Mutating a nanobody against a DUF86 domain-containing protein

Target, a DUF86 domain-containing protein from Burkholderiaceae: MKGKEQRLPDYLGHMVEAIDRIGAYVGPMDKAGFVANMLVVDAVIRNIEVIGEASNKVRKHHRAFADEHPEVPWQGCYEMRSVVAHDYFKVDLDIVWETIKNDLPGMRRDVQALLDRLAREQGAAAPSSQGTGD

Starting nanobody, numbered sequentially along the chain: EVQLLESGGGEVQPGGSLRLSCAASGFDFSWHYMSWYRQAPGKQREWVSVIKRSGSTEYAESVKGRFTISRDNAKNTLYLQMSSLRAEDTAVYYCAKYIVFITTEPDYWGQGTLVTVKP

In silico complex, binder last:
């Protein structure tokens, strides 16, 4: 019951954290440096899987929320995770690089805004009605 | 479920113009690269054009300067404006969806719309 609603902020947080880890691992690399560094590539791909799995949890367990917020590609991120997990030979590192540079920052911003809104809504609903019994 | 529904095909004289549309549903359209492919009778399906999430576009050499791909993310619709049409442009044209970001290969195709350029 309430566990599902509390898990939504967790899943959004996992997405933000995974994007942040990707940025840290890549650091100041250029594309040539990235595609040549299999340790960093593998770490990035692992965090792409985290993004996809968290996205699928939101899609499956919080469908109304996912439907209200199409600015985040919930199903697309899970499809991306499925390629990484099951069809790894289709992963194109040049496209992964473009995603890191051009798309993940915007997705991080959008997911963080949703997370911040949830925190405000939960704070507004809970403490003000209970805490005023002076 | 993903759906891609092409329309706007038909018969046209050489030098004519057509605008193809692809109505998309069942996925987060604005996040996906979208493309047009075509298949002439007896030939392999060939890539025509792609439009990226950023709006940037690429074209097969055979259609550059004659075709324009565009998208309307508010209407979940992909377009192909074709002009200066030639007999070799006769084909079934397919709308195609890519998996978000990580592959150069579409994962879903429409049923296609026939374009016939009369000799």
């Amino acid at each position: 019951m309430k566990g599902k609603e509390q898990r939504l902020p967790d899943y959004l947080g996992h997405m933000v954290e995974a994007i942040d880890r990707i940025g840290a691992y890549v650091g100041p690399m250029d594309k040539a440096g990235f595609v040549a560094n299999m340790l960093v590539v593998d770490a990035v791909i692992r965090n792409i899987e985290v993004i996809g799995e968290a996205s699928n949890k939101v899609r499956k367990h919080h469908r109304a929320f996912a439907d209200e917020h199409p600015e985040v590609p919930w199903q697309g991120c899970y499809e991306m995770r499925s390629v990484v997990a099951h069809d790894y030979f289709k992963v194109d590192l040049d496209i992964v690089w473009e995603t890191i540079k051009n798309d993940l920052p915007g997705m991080r911003r959008d997911v963080q805004a949703l997370l911040d809104r949830l925190a405000r809504e939960q704070g507004a609903a809970a403490p003000s009605s209970q805490g005023t019994g002076d | 479920e993903v759906q891609l529904l092409e329309s706007g095909g038909g018969e046209v004289q050489p030098g004519g113009s057509l605008r193809l549309s692809c109505a998309a549903s069942g996925f987060d359209f604005s996040w996906h690269y979208m493309s047009w492919y075509r298949q002439a009778p007896g030939k392999q399906r060939e890539w025509v054009s792609v439009i990226k999430r950023s709006g940037s576009t690429e074209y097969a050499e055979s259609v550059k300067g004659r075709f324009t791909i565009s998208r309307d993310n508010a209407k979940n619709t992909l377009y192909l404006q074709m002009s200066s049409l030639r007999a070799e442009d006769t084909a079934v044209y397919y709308c195609a969806k890519y998996i978000v970001f990580i592959t150069t290969e579409p994962d879903y195709w429409g049923q296609g719309t026939l374009v016939t350029v009369k000799p």

The binding outcomes here rest on predicted structures, so both are computed rather than measured.

1. If D28N in CDR1 and F101S in CDR3 are made, binding is likely to be poorer than with the starting design. Neither version settles into a reliable position on the target, so there are no contacts to explain the difference. The starting design remains the running best.

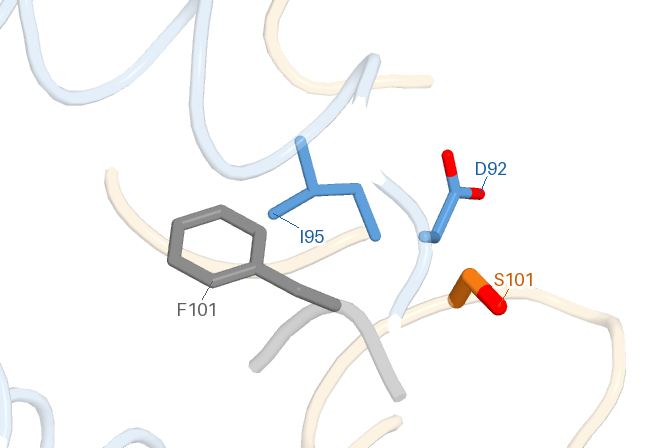
F101S with target D92 and I95, the old binder laid onto the new pose (old side chain gray, new one orange, target residues blue). These views use one predicted model apiece and draw its polar contacts as dashes; a bond that most other predictions lack is treated as absent in the text.

2. Introducing D28Q, R53N, I99P and T103P increases predicted affinity, and the binder now has a credible pose. Its Q28 in CDR1 rests against target P73, while N53 in CDR2 brushes target E98, T99 and D103. In CDR3, P99 grazes target E79, and P103 sits against target D92 and I95. The prolines may stiffen the loop around binder F101, which lies among hydrophobic target side chains, but no single mutation can take the credit. All four go into the running best.

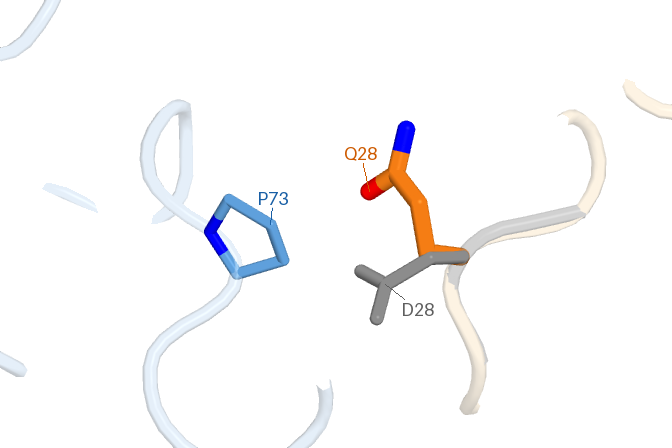
D28Q with target P73, the old binder laid onto the new pose.

3. The binder is modified through Y33G, S54T, F101V and P103S, and its predicted affinity falls sharply, leaving no dependable pose. In the running best, F101 nestles among target I48, M80, V83, V84, V91, I95, V96 and T99, and shares a backbone-to-backbone hydrogen bond with target D92. Valine is probably too small to fill that pocket. Binder Y33 and P103 also lean on target I95, and S54 skims target E98 and N102, so the loss may have several sources. None of these mutations is kept.

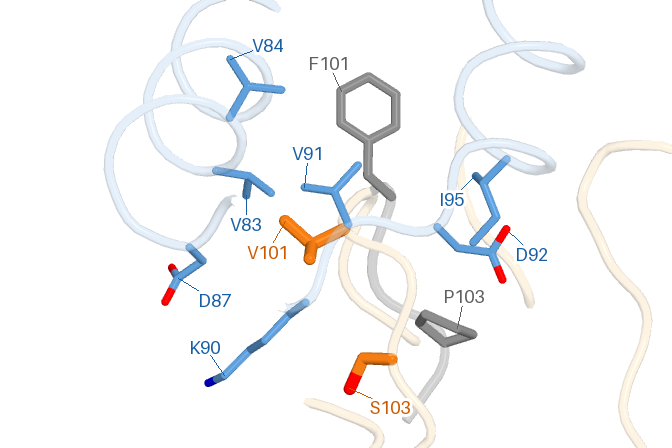
F101V and P103S laid onto the earlier pose, with target V83, V84, D87, K90, V91, D92 and I95.

4. If S54R is made in CDR2, binding is likely to be better. The serine only just reaches target E98 and N102, whereas the arginine lies against N102. Its length presumably helps, and its positive charge may suit the nearby acidic target residues, although no salt bridge appears. R54 joins the running best.

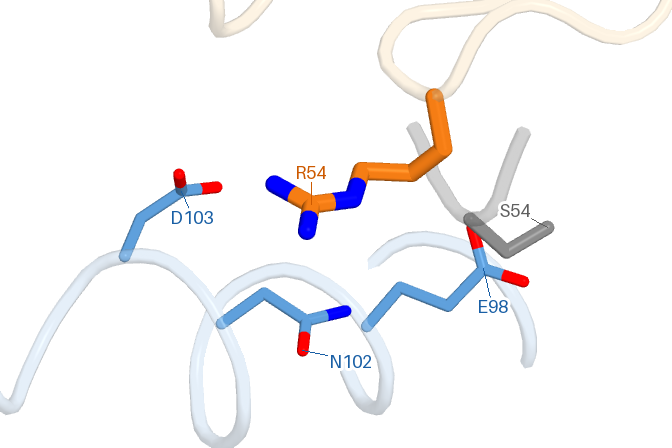
S54R with target E98, N102 and D103.

5. Introducing V100E into CDR3 greatly decreases predicted affinity. Binder V100 presses against target E79, M80 and V83, and its backbone hydrogen-bonds to E79. With glutamate there, the binder cannot be placed reliably. The likely trouble is a negative charge set beside both an acidic side chain and a greasy surface. The running best keeps its valine.

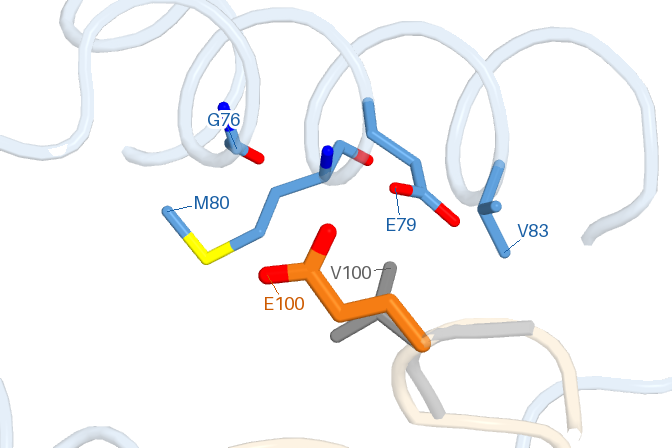
V100E laid onto the earlier pose, with target G76, E79, M80 and V83.

6. This step changes CDR1 through Y33N, and predicted affinity falls. The tyrosine rests on target I95, which the smaller, more polar asparagine hardly reaches. In this version of the binder, nothing seems to make up for the lost packing, and the mutation is dropped.

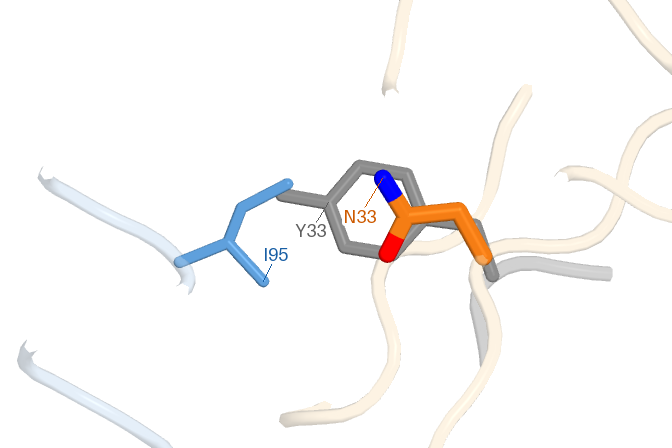
Y33N with target I95.

7. If K52R is made in CDR2, binding is likely to be much poorer. Neither lysine nor arginine holds a consistent contact with the target, so the contacts do not explain why such a conservative swap costs so much. K52 stays.

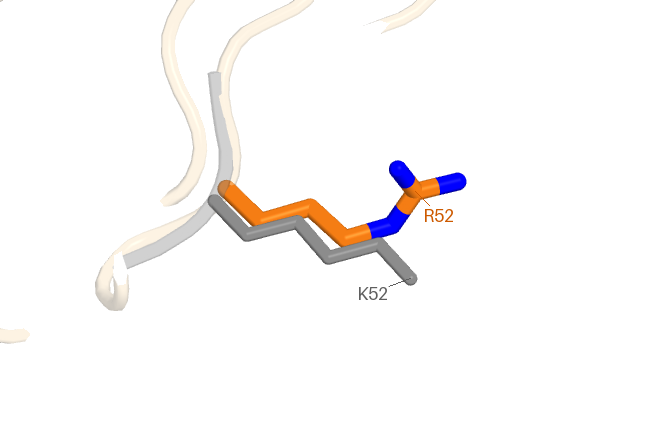
K52R, with no target residue close enough to draw.

8. Introducing W31Q, V100R, P103K and D107H lowers predicted affinity steeply, and no convincing pose remains. Binder W31 in CDR1 spreads across target P73, G76, C77, M80, D103 and M107, a surface that glutamine is unlikely to cover as well. In CDR3, long charged side chains replace the compact V100 and P103. D107H removes a negative charge close to target E79, but any benefit from that is hidden by the other changes. The running best is unchanged.

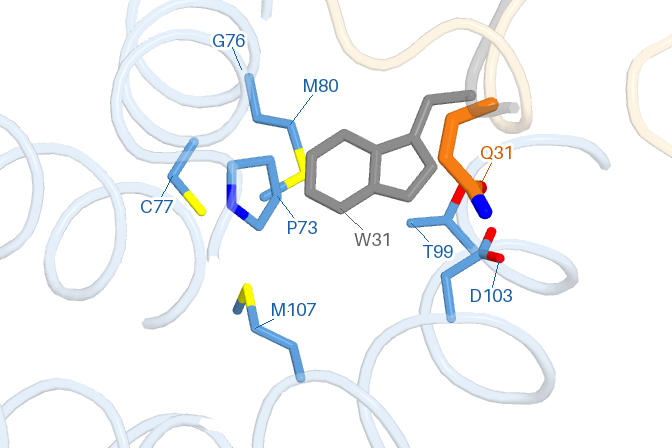
W31Q laid onto the earlier pose, with target P73, G76, C77, M80, T99, D103 and M107.

9. With W31S, H32S, R54Y and P103R, the binder changes in all three CDRs, and its expected affinity drops a long way. The pose becomes uncertain. Serine offers little in place of the broad tryptophan ring, which is one plausible cause. However, the step also replaces the binder residues that graze target E79 (H32), lie against target N102 (R54) and cover target D92 and I95 (P103). All four mutations are discarded.

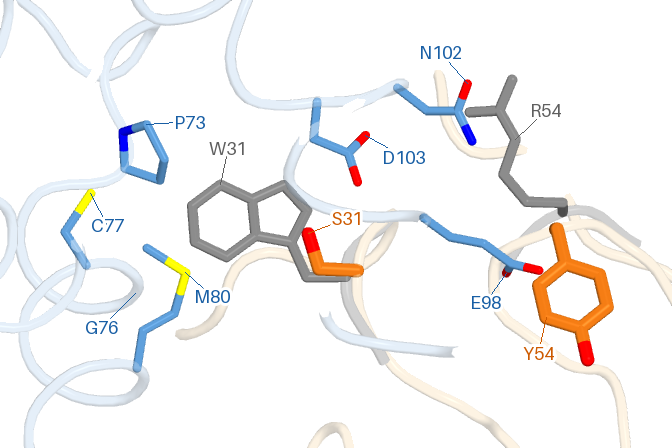
W31S and R54Y laid onto the earlier pose, with target P73, G76, C77, M80, E98, N102 and D103.

10. If I102E is made in CDR3, binding is expected to be far weaker. The isoleucine lies against target V83 and K90. Glutamate could in principle pair with that lysine, yet the variant has no trustworthy pose. This suggests that the position depends on nonpolar contact, perhaps including the hydrocarbon stem of the lysine. I102 is retained.

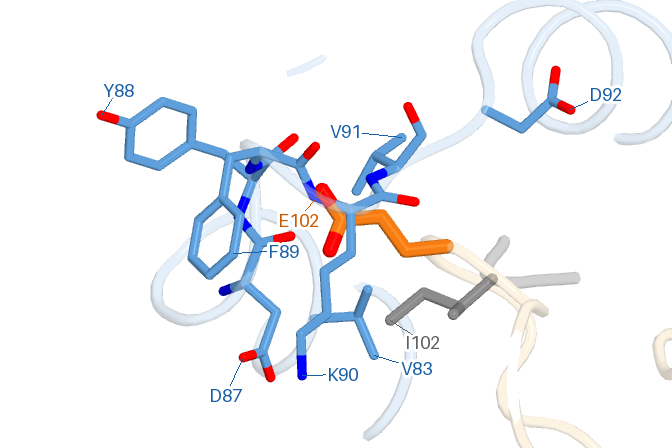
I102E laid onto the earlier pose, with target V83, D87, Y88, F89, K90, V91 and D92.

11. Introducing V100Y, F101Y, P103L and D107L into CDR3 cuts predicted affinity heavily and leaves the binder's placement unresolved. Tyrosine may be too bulky where V100 meets target E79, M80 and V83, and at binder position 101 it would bring a hydroxyl into a mostly hydrophobic pocket. The leucines remove the proline ring beside target D92 and I95 and the like charge near target E79. These effects cannot be separated, and nothing is carried forward.

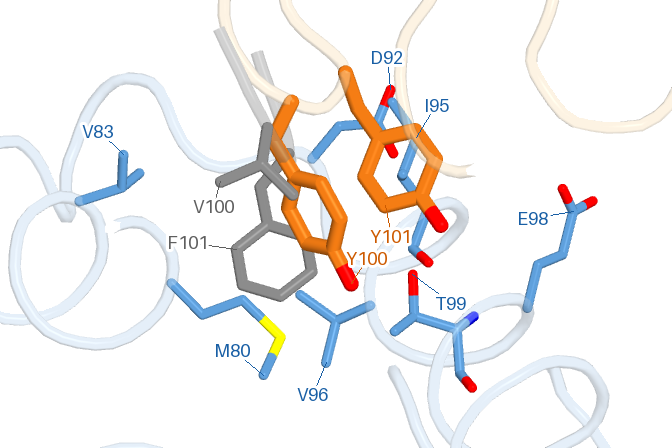
F101Y and V100Y laid onto the earlier pose, with target M80, V83, D92, I95, V96, E98 and T99.

12. The binder is modified through Y33N and R54S, and its predicted affinity rises. N33 has only a glancing contact with target I95, where the tyrosine packed, and S54 rests on target E98, where the arginine used N102. Elsewhere, binder S30 gains a hydrogen bond to target D103, and binder N53 now packs against target I95 and hydrogen-bonds to its backbone. A salt bridge between binder K97 and target E79 is lost. Y33N alone hurts in step 6, and serine is the poorer partner for Y33 in step 4, so the two positions appear to be coupled. Perhaps shrinking both lets the loops settle differently against the target. This pair becomes part of the running best.

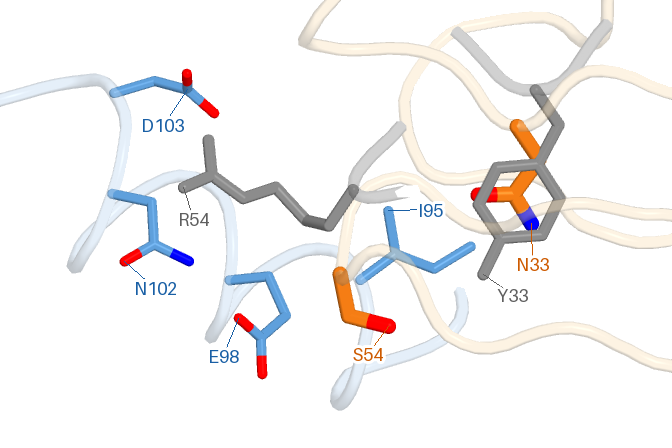
R54S and Y33N with target I95, E98, N102 and D103.

13. If S30T, N53D, F101T and P103R are made, binding is likely to be far poorer, and the modelled pose changes. Binder residue 30 trades its hydrogen bond to target D103 for contacts with G76 and E79. Binder residue 53 leaves target I95, E98 and T99 for P73 and the backbone of Q75 and G76. T101 is out of the pocket, just brushing target E71 and D110, and R103 has no lasting contact. The new hydrogen bonds apparently cannot replace the old interface, and the running best stands.

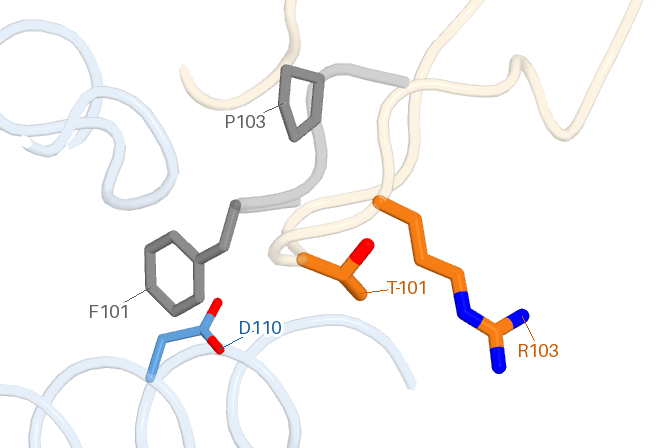
F101T and P103R with target D110, the old binder laid onto the new pose.

14. Introducing S54N in CDR2 and E105M in CDR3 strongly reduces predicted affinity, with no reliable pose left. Beforehand, S54 sits against target E98, and E105 lightly touches target K90. Asparagine may fit poorly, or methionine may give up a weak attraction to the lysine, but such modest contacts do not readily explain so large a loss. Neither mutation is kept.

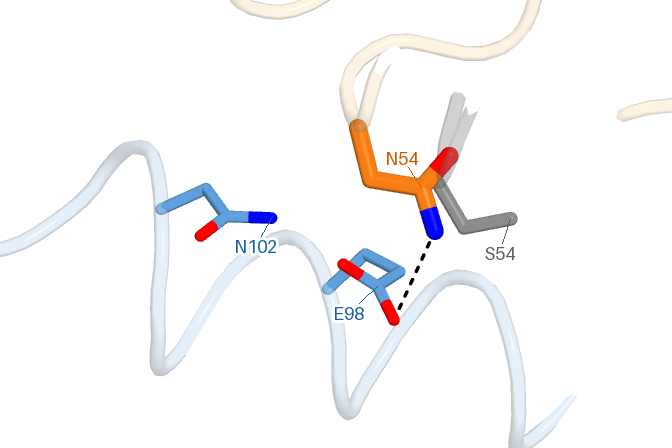
S54N with target E98 and N102.

15. Here CDR1 is altered through Q28D and N33D, and computed affinity plunges. Q28 had rested on target P73 and N33 had grazed target I95, whereas the variant cannot be positioned with confidence. Two added negative charges may be unwelcome at a site that includes target E79, E98 and D103, though either mutation could dominate. Both amides stay.

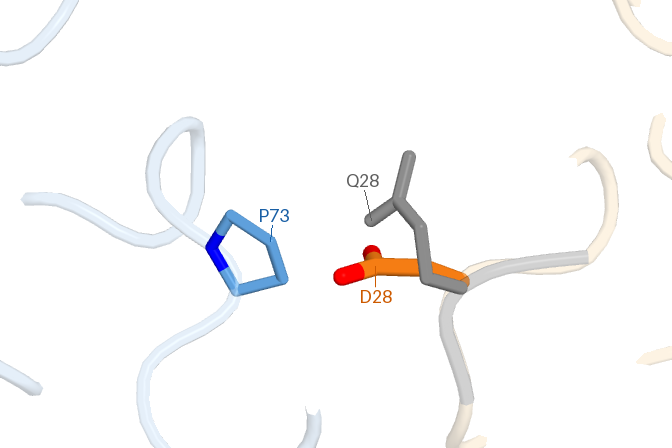
Q28D laid onto the earlier pose, with target P73.

16. If P99F and V100P are made in CDR3, binding is likely to be much weaker, and the pose is again uncertain. Proline has no backbone NH, so it could not donate a hydrogen bond to target E79 as V100 can, and it may fit target M80 and V83 less well. Binder P99 scarcely meets target E79, but swapping it for phenylalanine could reshape the loop. The pair is dropped.

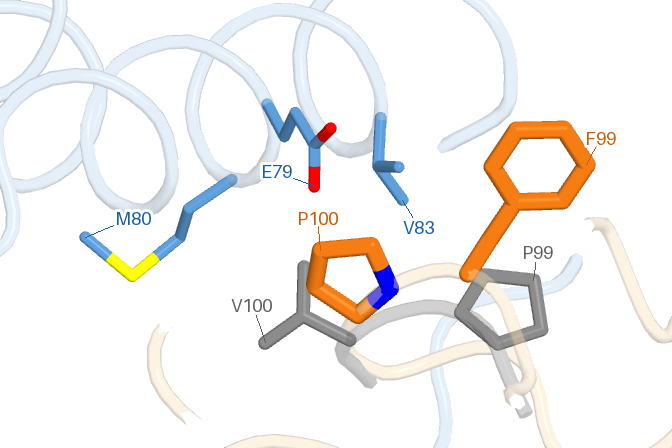
V100P and P99F with target E79, M80 and V83.

17. Introducing H32A into CDR1 decreases predicted affinity by a wide margin. The histidine's faint contact with target E79 disappears, while binder K97 regains its salt bridge to that glutamate and binder I102 picks up target D87. These contacts do not account for the drop, although the histidine might help support the loops. H32 is retained.

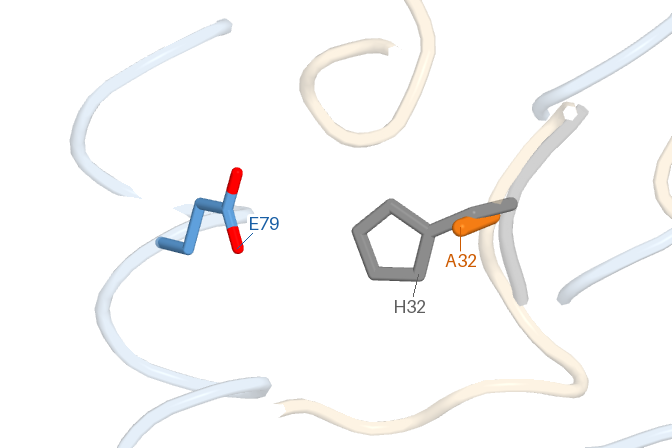
H32A with target E79.

The overall best is the design from step 12, which differs from the start by D28Q, Y33N, R53N, I99P and T103P. It has a confidently modelled interface and is predicted to bind far better than the starting nanobody.

Final sequence: EVQLLESGGGEVQPGGSLRLSCAASGFQFSWHNMSWYRQAPGKQREWVSVIKNSGSTEYAESVKGRFTISRDNAKNTLYLQMSSLRAEDTAVYYCAKYPVFIPTEPDYWGQGTLVTVKP

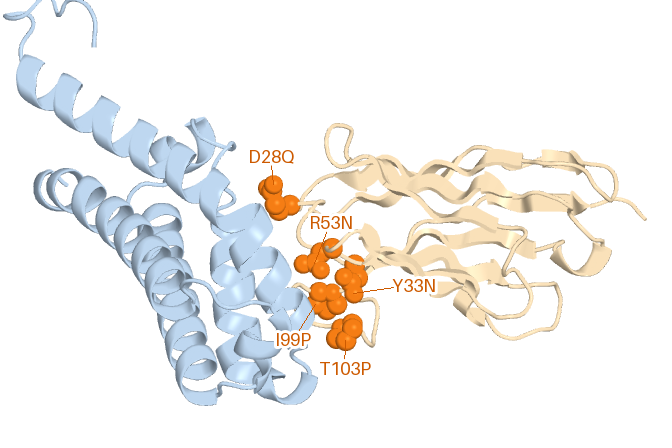
The whole final complex, with the target pale blue, the binder pale orange and the side chains that differ from the start as orange spheres.

Against this target, the predictions favor a hydrophobic core built on two aromatic binder residues: F101 in the pocket lined by target M80, V83, V84, V91 and I95, and W31 across the patch around target P73, C77 and M107. Both were only mutated alongside other residues, so the case for them leans on their contacts. Beside F101, the favored binder side chains are nonpolar V100, I102 and P103, with the backbone at position 100 free to hydrogen-bond to target E79.

Around that core, the predictions favor neutral polar residues: Q28 against target P73, S30 hydrogen-bonded to target D103, and N53 hydrogen-bonded to target I95 and T99. Binder N33 and S54 do best as a pair. The predictions argue against glutamate at binder position 100 or 102, aspartates at 28 and 33 together, and the mutations K52R and H32A, even though those last two positions make little or no contact with the target.